# Mutating a nanobody against a DUF2283 protein

The target is a small protein containing DUF2283, a domain of unknown function. The site lies across several β-strands and their neighbouring loops, where hydrophobic patches sit among acidic side chains.

Target sequence: MEISYDKDADALYIEFRKGTFARNKKLDDHTIFDLDSDGNLLGIELLNVSRRIPRDSISKVSVRNISLVTEN

The binder is a 117-residue nanobody, starting from: DVQLVESGGGVVQPGGSLRLSCVASGYPVSNLDMGWYRQAPGKEREKVAHINYDGYTTYADSAKGRFTISRDESKNTVYLQMNSLRPEDTAAYYCRALRLYRFKEYWGQGTLVTVSS

Folding the sequences together gives this model.
Amino acid sequence: MEISYDKDADALYIEFRKGTFARNKKLDDHTIFDLDSDGNLLGIELLNVSRRIPRDSISKVSVRNISLVTEN
Amino acid sequence: DVQLVESGGGVVQPGGSLRLSCVASGYPVSNLDMGWYRQAPGKEREKVAHINYDGYTTYADSAKGRFTISRDESKNTVYLQMNSLRPEDTAAYYCRALRLYRFKEYWGQGTLVTVSS
């Protein structure tokens, strides 16, 4: 999973997986889901990030409750 | 897959006006974060103006009140209207597009603006 932020655009992208892009699904003008042809989530596009997400939250990411025992 | 072509640069006297155009192909401008940047000799490239998906615009302090970014979705084009030009506005001007899907950045070739008497 990769998180990218562009200060000039005030926009953030969360990539869950690489795949073949098929369509966007807009939750609203500032939150967009990127989907493949089967409806699997490839990534999330966020706009107006600085007004909706604290800057410290963008720069600090914690991952919890993920098991690595079954990872291949 | 996204290509950007700038035009409209040239030589003008101080106080003059120019309109830059950036024609995009391969993707709609309404789904790109678009911006204008400039680079003067010996300086770093700097943001001039930006327009996001919903049409919200931002400007560098040096551009506020003199420059206007706008978008024409029917022509898939972004404009920079530059008024009251000063010699310090002399630079190569670049169009930038950001497609958030896979965080892809695209740049045009640049168009030169020279403000001199």

Numbering runs sequentially along each chain, without an antibody scheme. All structures and effects of mutations are inferred from computed models, not measured. Each variant is built on, and compared with, the best design so far, called the template.

## 1. Asn52 and Phe103

The first variant has leucine in place of Asn52 in CDR2 and threonine in place of Phe103 in CDR3. Asn52 has no stable contact, while Phe103 lies against the target's Ser4, Tyr5, Asp6 and Tyr13. With these mutations, the binder is predicted to bind far less avidly. No reliable pose emerges. Losing the broad aromatic ring is a plausible cause, but the two changes cannot be separated.

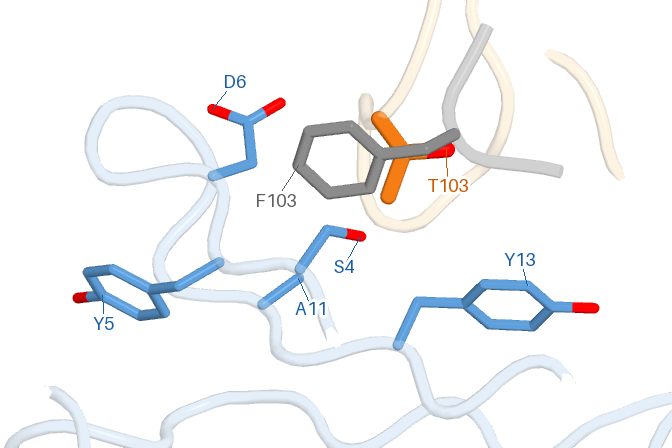
Threonine in place of Phe103 near target Ser4, Tyr5, Asp6 and Tyr13, with the old side chain gray, the new one orange and the target's residues blue. Throughout, dashed lines are the polar contacts of just the one model drawn; a bond that most other predictions lack is treated as absent in the text.

## 2. Lys104

Arginine goes in place of Lys104, a CDR3 residue with no lasting target contact. Predicted binding strength is about level with the template's. The arginine finds no partner either, which probably explains the indifference. Binder Tyr56 gains a contact with target Arg51, without evident benefit, and the lysine stays.

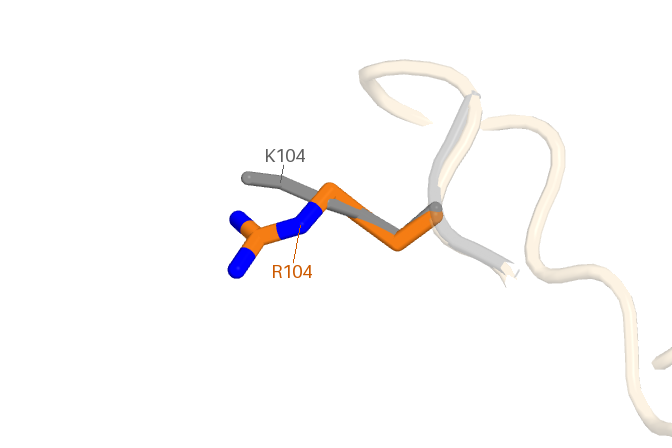
Arginine in place of Lys104, with no target residue close enough to draw.

## 3. Leu100

Here we have histidine in place of Leu100, which rests against the target's Ala11 and Glu45 from CDR3. This variant binds much less tightly in the prediction, and its position on the target is uncertain. A flat, polar ring is probably a poor substitute for leucine against alanine's methyl group and the carbon stem of glutamate.

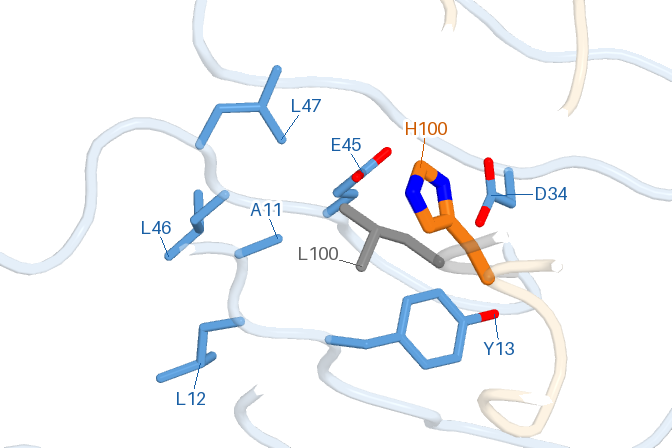
Histidine in place of Leu100, near target Ala11, Tyr13, Glu45 and Leu47.

## 4. Asp54 and Leu98

This variant combines glutamate in place of Asp54 with methionine in place of Leu98. In CDR2, Asp54 hydrogen-bonds to target His30; in CDR3, Leu98 touches target Asp6. Given both mutations, the variant is expected to fall far short of the template. It has no dependable docking arrangement. Each replacement keeps the chemistry but adds length and flexibility, and either could be responsible.

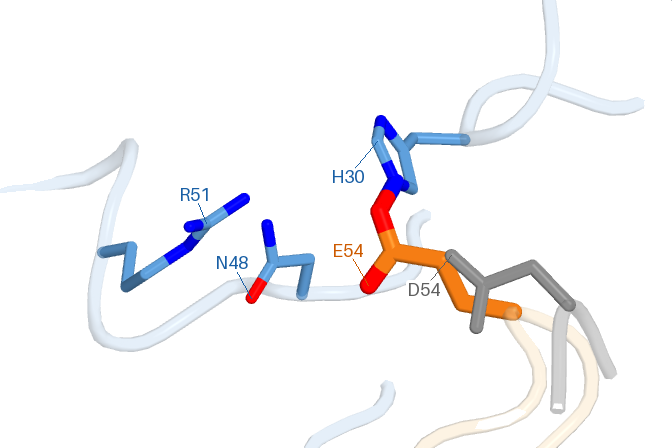
Glutamate in place of Asp54, near target His30, Asn48 and Arg51.

## 5. Leu98

Next comes proline in place of Leu98, the residue lying against target Asp6. With this mutation, the complex is predicted to form far less readily. The model cannot place the binder with confidence. Proline removes a backbone NH and restricts the chain, so it may distort CDR3 as well as shortening the side chain.

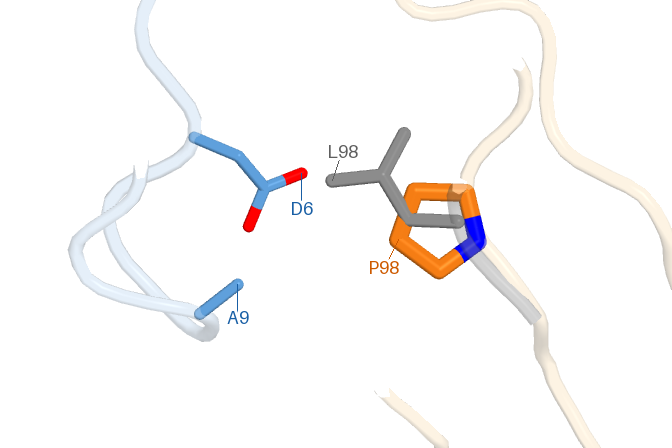
Proline in place of Leu98, laid onto the earlier design's pose, near target Asp6 and Ala9.

## 6. Tyr101

We now have histidine in place of Tyr101. This CDR3 tyrosine nestles among the target's Tyr13, Phe21, Asp34 and Leu42, hydrogen-bonds to the backbone of target Gly19, and uses its own backbone to bond to target Glu45. With histidine, the modelled binder is far less avid. No convincing pose is found. The smaller, more polar ring probably cannot both fill this space and reach the glycine.

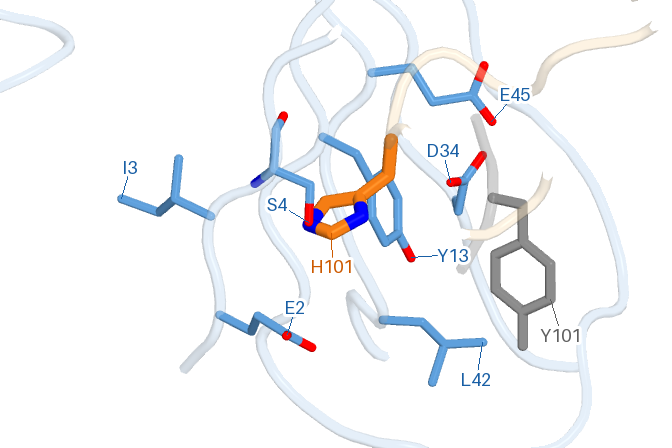
Histidine in place of Tyr101, laid onto the earlier design's pose, near target Tyr13, Asp34, Leu42 and Glu45.

## 7. Leu100

This variant puts asparagine in place of Leu100, beside the target's Ala11 and Glu45. Its computed binding strength is far below the template's, and the docking is unresolved. Asparagine resembles leucine in outline but is polar, which suggests that a similar shape alone is insufficient here.

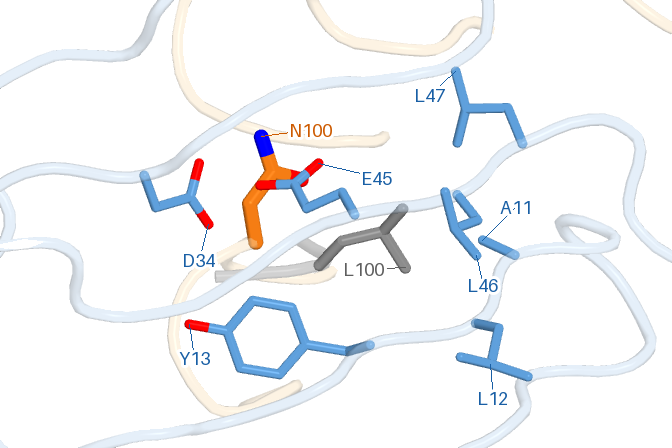
Asparagine in place of Leu100, near target Ala11, Tyr13, Glu45 and Leu47.

## 8. Tyr101

The mutation is proline in place of Tyr101, whose ring sits among the target's Tyr13, Phe21, Asp34 and Leu42. The variant is predicted to bind much less tightly, with no trustworthy pose. Proline has neither the aromatic ring nor the hydrogen-bond donors of tyrosine, so it probably forfeits both the packing and the bonds to target Gly19 and Glu45.

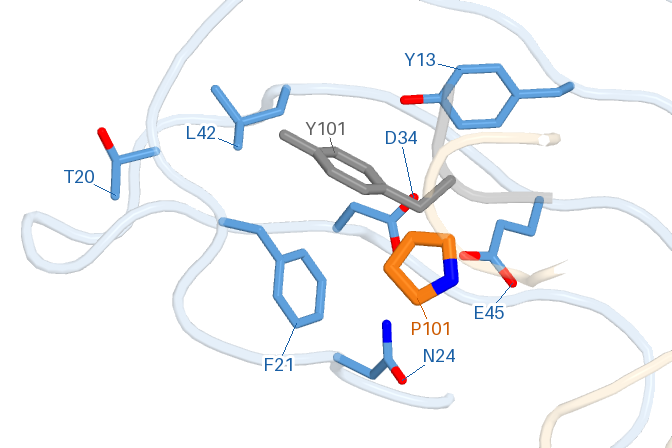
Proline in place of Tyr101, laid onto the earlier design's pose, near target Tyr13, Phe21, Asp34 and Leu42.

## 9. Arg96

Asparagine goes in place of Arg96, the CDR3 residue that forms a salt bridge with target Asp6. Given this mutation, the variant is expected to trail the template by a wide margin. It settles into no clear pose. A short, neutral amide cannot replace the salt bridge and probably leaves the target's carboxylate poorly compensated.

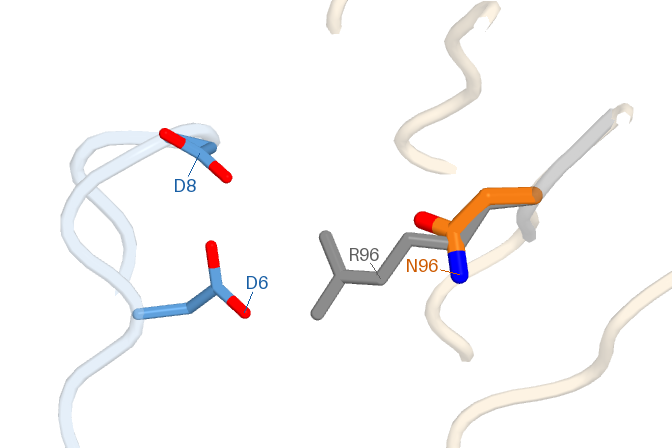
Asparagine in place of Arg96, laid onto the earlier design's pose, near target Asp6 and Asp8.

## 10. Asp33

In CDR1 we have isoleucine in place of Asp33, which touches target Ala9. With this change, the complex is predicted to form more readily. Ile33 keeps that contact and reaches target Leu47, as binder Leu100 now does too. A hydrocarbon probably suits this nonpolar patch better than a carboxylate. The gain comes although binder Tyr101 loses its backbone bond to target Glu45 and binder Asp54 nears the like-charged target Asp29. This variant becomes the template.

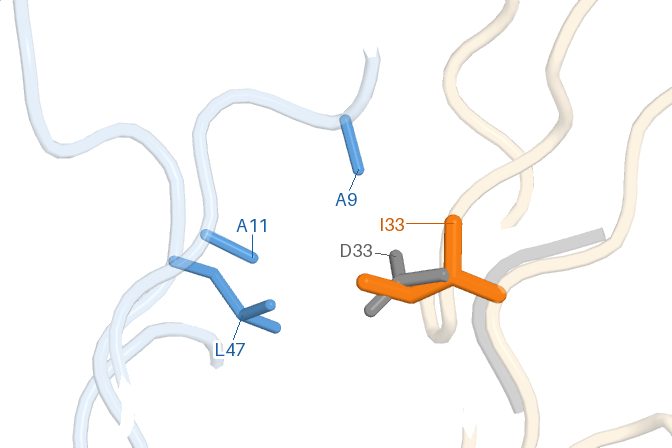
Isoleucine in place of Asp33, near target Ala9, Ala11 and Leu47.

## 11. Asn52

This variant has phenylalanine in place of Asn52, which has no consistent contact with the target. With phenylalanine, the binder is predicted to bind more avidly. The ring covers target Ala9 and Leu47, while binder Ile33 gives up both contacts and framework Tyr37 loses a hydrogen bond to target Asp8. The larger side chain seems to take over the patch and may bury it better. The template now carries Ile33 and Phe52.

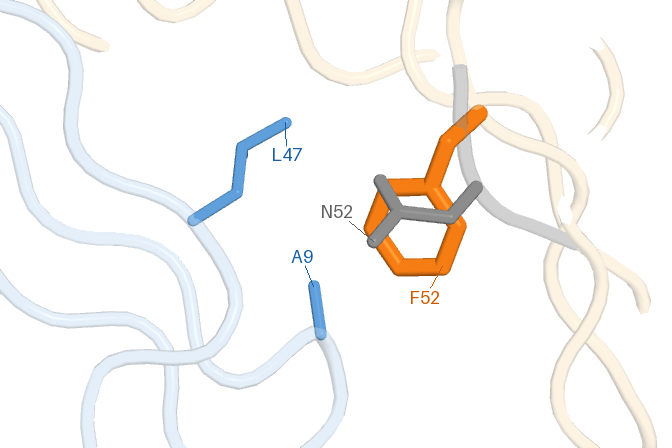
Phenylalanine in place of Asn52, near target Ala9 and Leu47.

## 12. Tyr101

Proline in place of Tyr101 returns on this template, where the tyrosine touches target Phe21, Asp34 and Leu42 and bonds to the backbone of target Gly19. Modelled binding strength is far lower than the template's, with no credible pose. The backbone bond to target Glu45 is already absent, so the lost side chain or a distorted loop is the likelier cause.

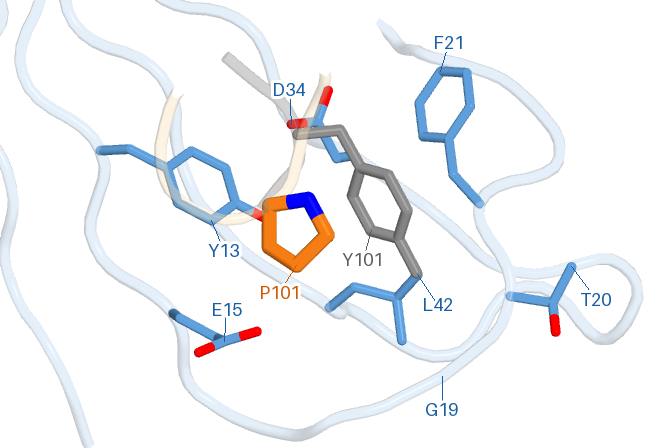
Proline in place of Tyr101, near target Gly19, Phe21, Asp34 and Leu42.

## 13. Tyr53 and Tyr101

Here proline goes in place of both Tyr53 and Tyr101. From CDR2, Tyr53 leans on target Ile32 and Leu47 and hydrogen-bonds to target Glu45; Tyr101 has the contacts just described. The variant binds far less tightly in the model and cannot be docked reliably. Pro101 alone does comparable damage, so we learn little about position 53.

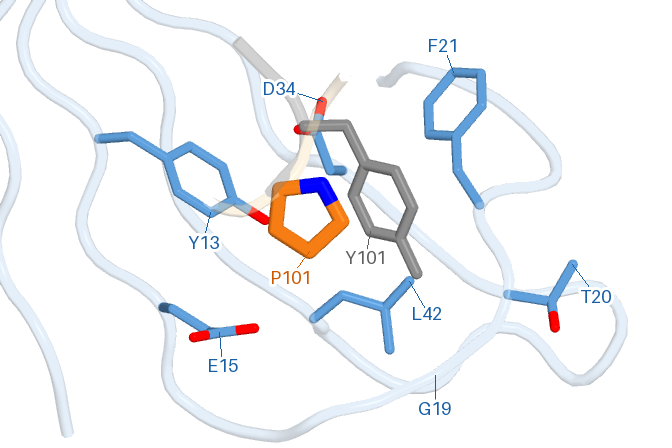
Proline in place of Tyr101, near target Tyr13, Gly19, Phe21, Asp34 and Leu42.

## 14. Tyr53

Now we have only asparagine in place of Tyr53, the partner of target Ile32, Leu47 and Glu45. Given this mutation, the variant is expected to fall well below the template. Asn53 holds no contact, presumably being too short for the glutamate and too polar for the hydrophobic pair. Binder Ile33 and Tyr101 regain target Ala9 and Tyr13 respectively, without making up the loss.

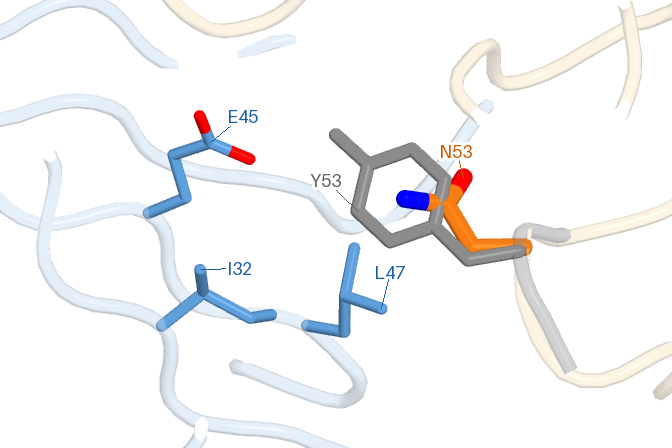
Asparagine in place of Tyr53, near target Ile32, Glu45 and Leu47.

## 15. Phe103

The mutation is isoleucine in place of Phe103, which in this template spans target Ser4, Tyr5 and Asp6. With isoleucine, the complex is predicted to form less readily. Only the Ser4 contact survives. Hydrophobicity alone seems insufficient, as a compact, branched side chain covers less of the strand than a flat ring.

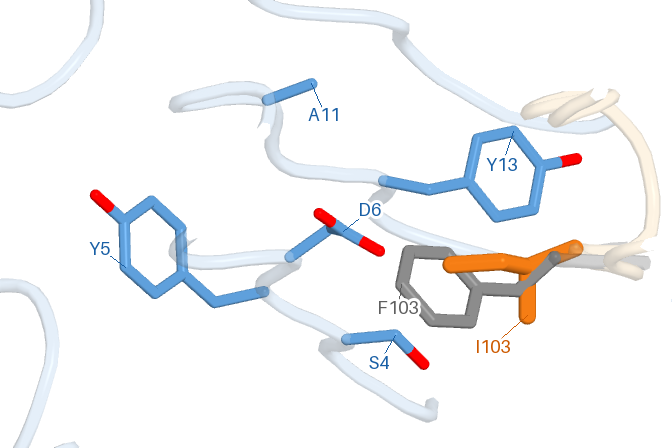
Isoleucine in place of Phe103, near target Ser4, Tyr5, Asp6 and Tyr13.

## 16. Leu100

This variant has isoleucine in place of Leu100, currently against target Ala11, Tyr13 and Glu45. With this isomer, the binder is predicted to bind far less avidly. Ile100 trades target Tyr13 for Leu47, and framework Tyr37 and Lys47 let go of target Asp8. Binder Asn31, Ile33 and Asp54 gain contacts with target Lys26, Leu47 and Asp29 respectively. Branching nearer the backbone may shift the whole binder, so this position appears to need leucine's shape as well as its hydrophobicity.

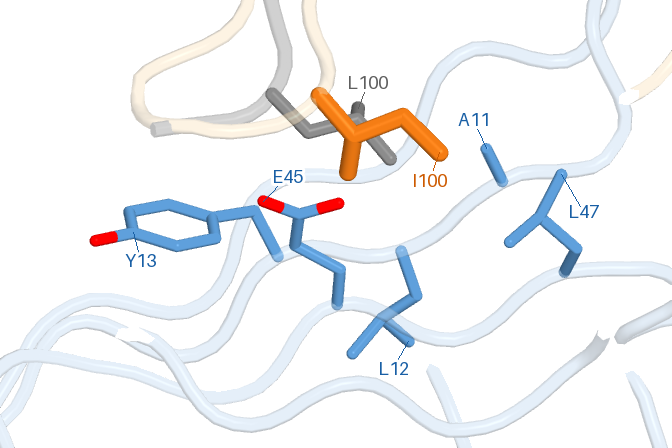
Isoleucine in place of Leu100, near target Ala11, Tyr13, Glu45 and Leu47.

## 17. Phe103 and Glu105

This CDR3 variant combines tryptophan in place of Phe103 with isoleucine in place of Glu105. Phe103 covers target Ser4, Tyr5 and Asp6, and Glu105 sits near that same, like-charged Asp6. Predicted binding strength is higher than the template's. Trp103 keeps the strand contacts and adds target Tyr13, while Ile105 makes no regular contact. Broader packing, relief of charge repulsion or both could account for the gain. Both mutations enter the template.

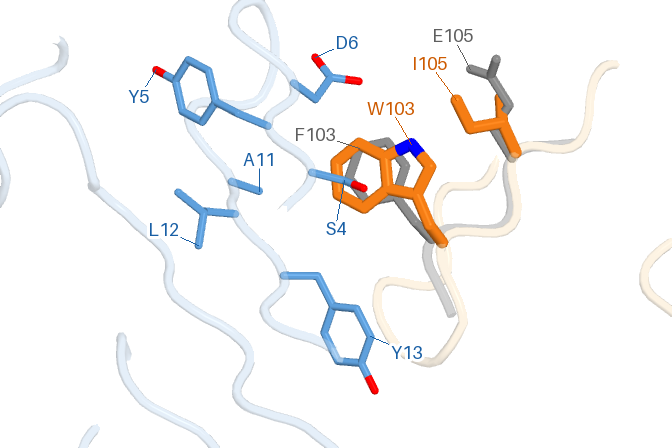
Tryptophan in place of Phe103, from the variant that also has isoleucine in place of Glu105, near target Ser4, Tyr5, Asp6 and Tyr13.

## 18. Tyr53

Alanine goes in place of Tyr53, which still meets target Ile32, Leu47 and Glu45. The variant is computed to bind much less tightly. Ala53 reaches none of them, and binder Tyr101 loses target Asp34. Binder Ile33 touches target Ala9 again and binder Tyr37 recovers its hydrogen bond to target Asp8, but these do not compensate. As with asparagine, the missing ring and hydroxyl are the likely cause.

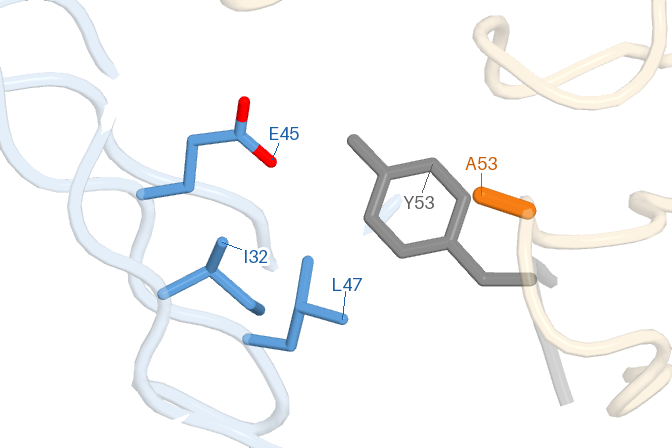
Alanine in place of Tyr53, near target Ile32, Glu45 and Leu47.

## 19. Asp54

Here we have lysine in place of Asp54, which lies near the like-charged target Asp29. Given this charge reversal, the variant is expected to roughly equal the template. Lys54 only grazes Asp29, suggesting that the pairing is too loose for charge to matter much. The aspartate stays.

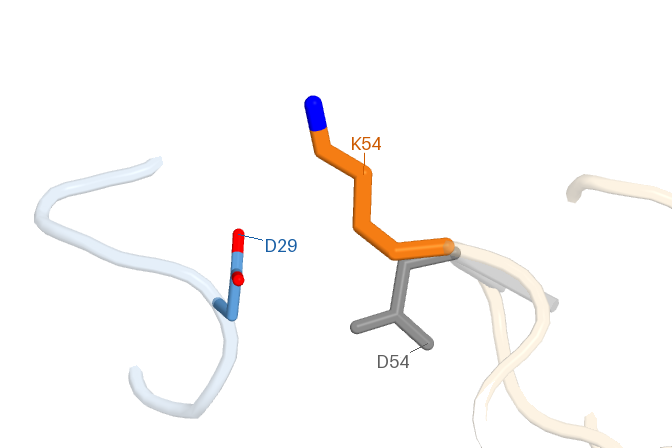
Lysine in place of Asp54, near target Asp29.

## The best design and what the target wants

The best design is variant 17, carrying Ile33, Phe52, Trp103 and Ile105. It is predicted to bind far better than the starting nanobody, though confidence in its modelled interface is only moderate.

Final sequence: DVQLVESGGGVVQPGGSLRLSCVASGYPVSNLIMGWYRQAPGKEREKVAHIFYDGYTTYADSAKGRFTISRDESKNTVYLQMNSLRPEDTAAYYCRALRLYRWKIYWGQGTLVTVSS

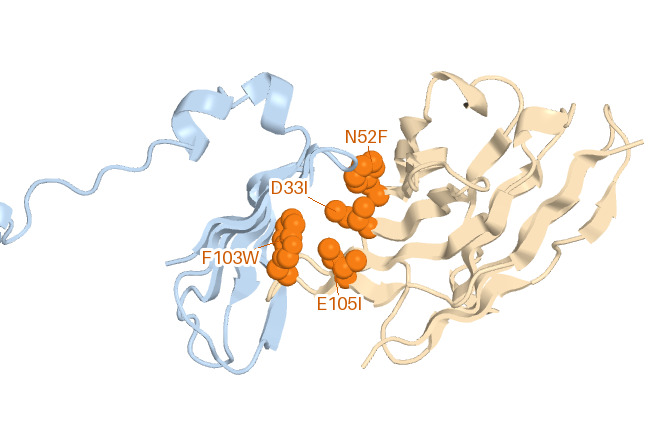
The whole final complex, with the target pale blue, the binder pale orange and the side chains that differ from the start as orange spheres.

The predictions favor an interface carried largely by CDR3. Binder Arg96 supplies a positive charge to target Asp6, with Leu98 alongside. Position 100 calls for leucine against target Ala11, Tyr13 and Glu45, and position 101 for a tyrosine that fits against target Phe21, Asp34 and Leu42 while bonding to the Gly19 backbone. A broad aromatic at 103 suits the strand from target Ser4 to Asp6, although tryptophan's advantage is seen only together with the removal of Glu105.

In CDR1 and CDR2, the predictions favor hydrophobic side chains at 33 and 52, near target Ala9 and Leu47, and tyrosine at 53 to span target Ile32, Leu47 and Glu45. Binder Arg102 pairs with target Glu15, and binder Tyr37, Lys47 and His50 surround target Asp8, but their importance is untested. Lysine at 54 and arginine at 104 make little predicted difference.

The changes to avoid, on these models, are shrinking the aromatics at 53, 101 and 103, neutralizing Arg96, putting proline at 98 or 101, and replacing Leu100 with a polar residue or even its own isomer.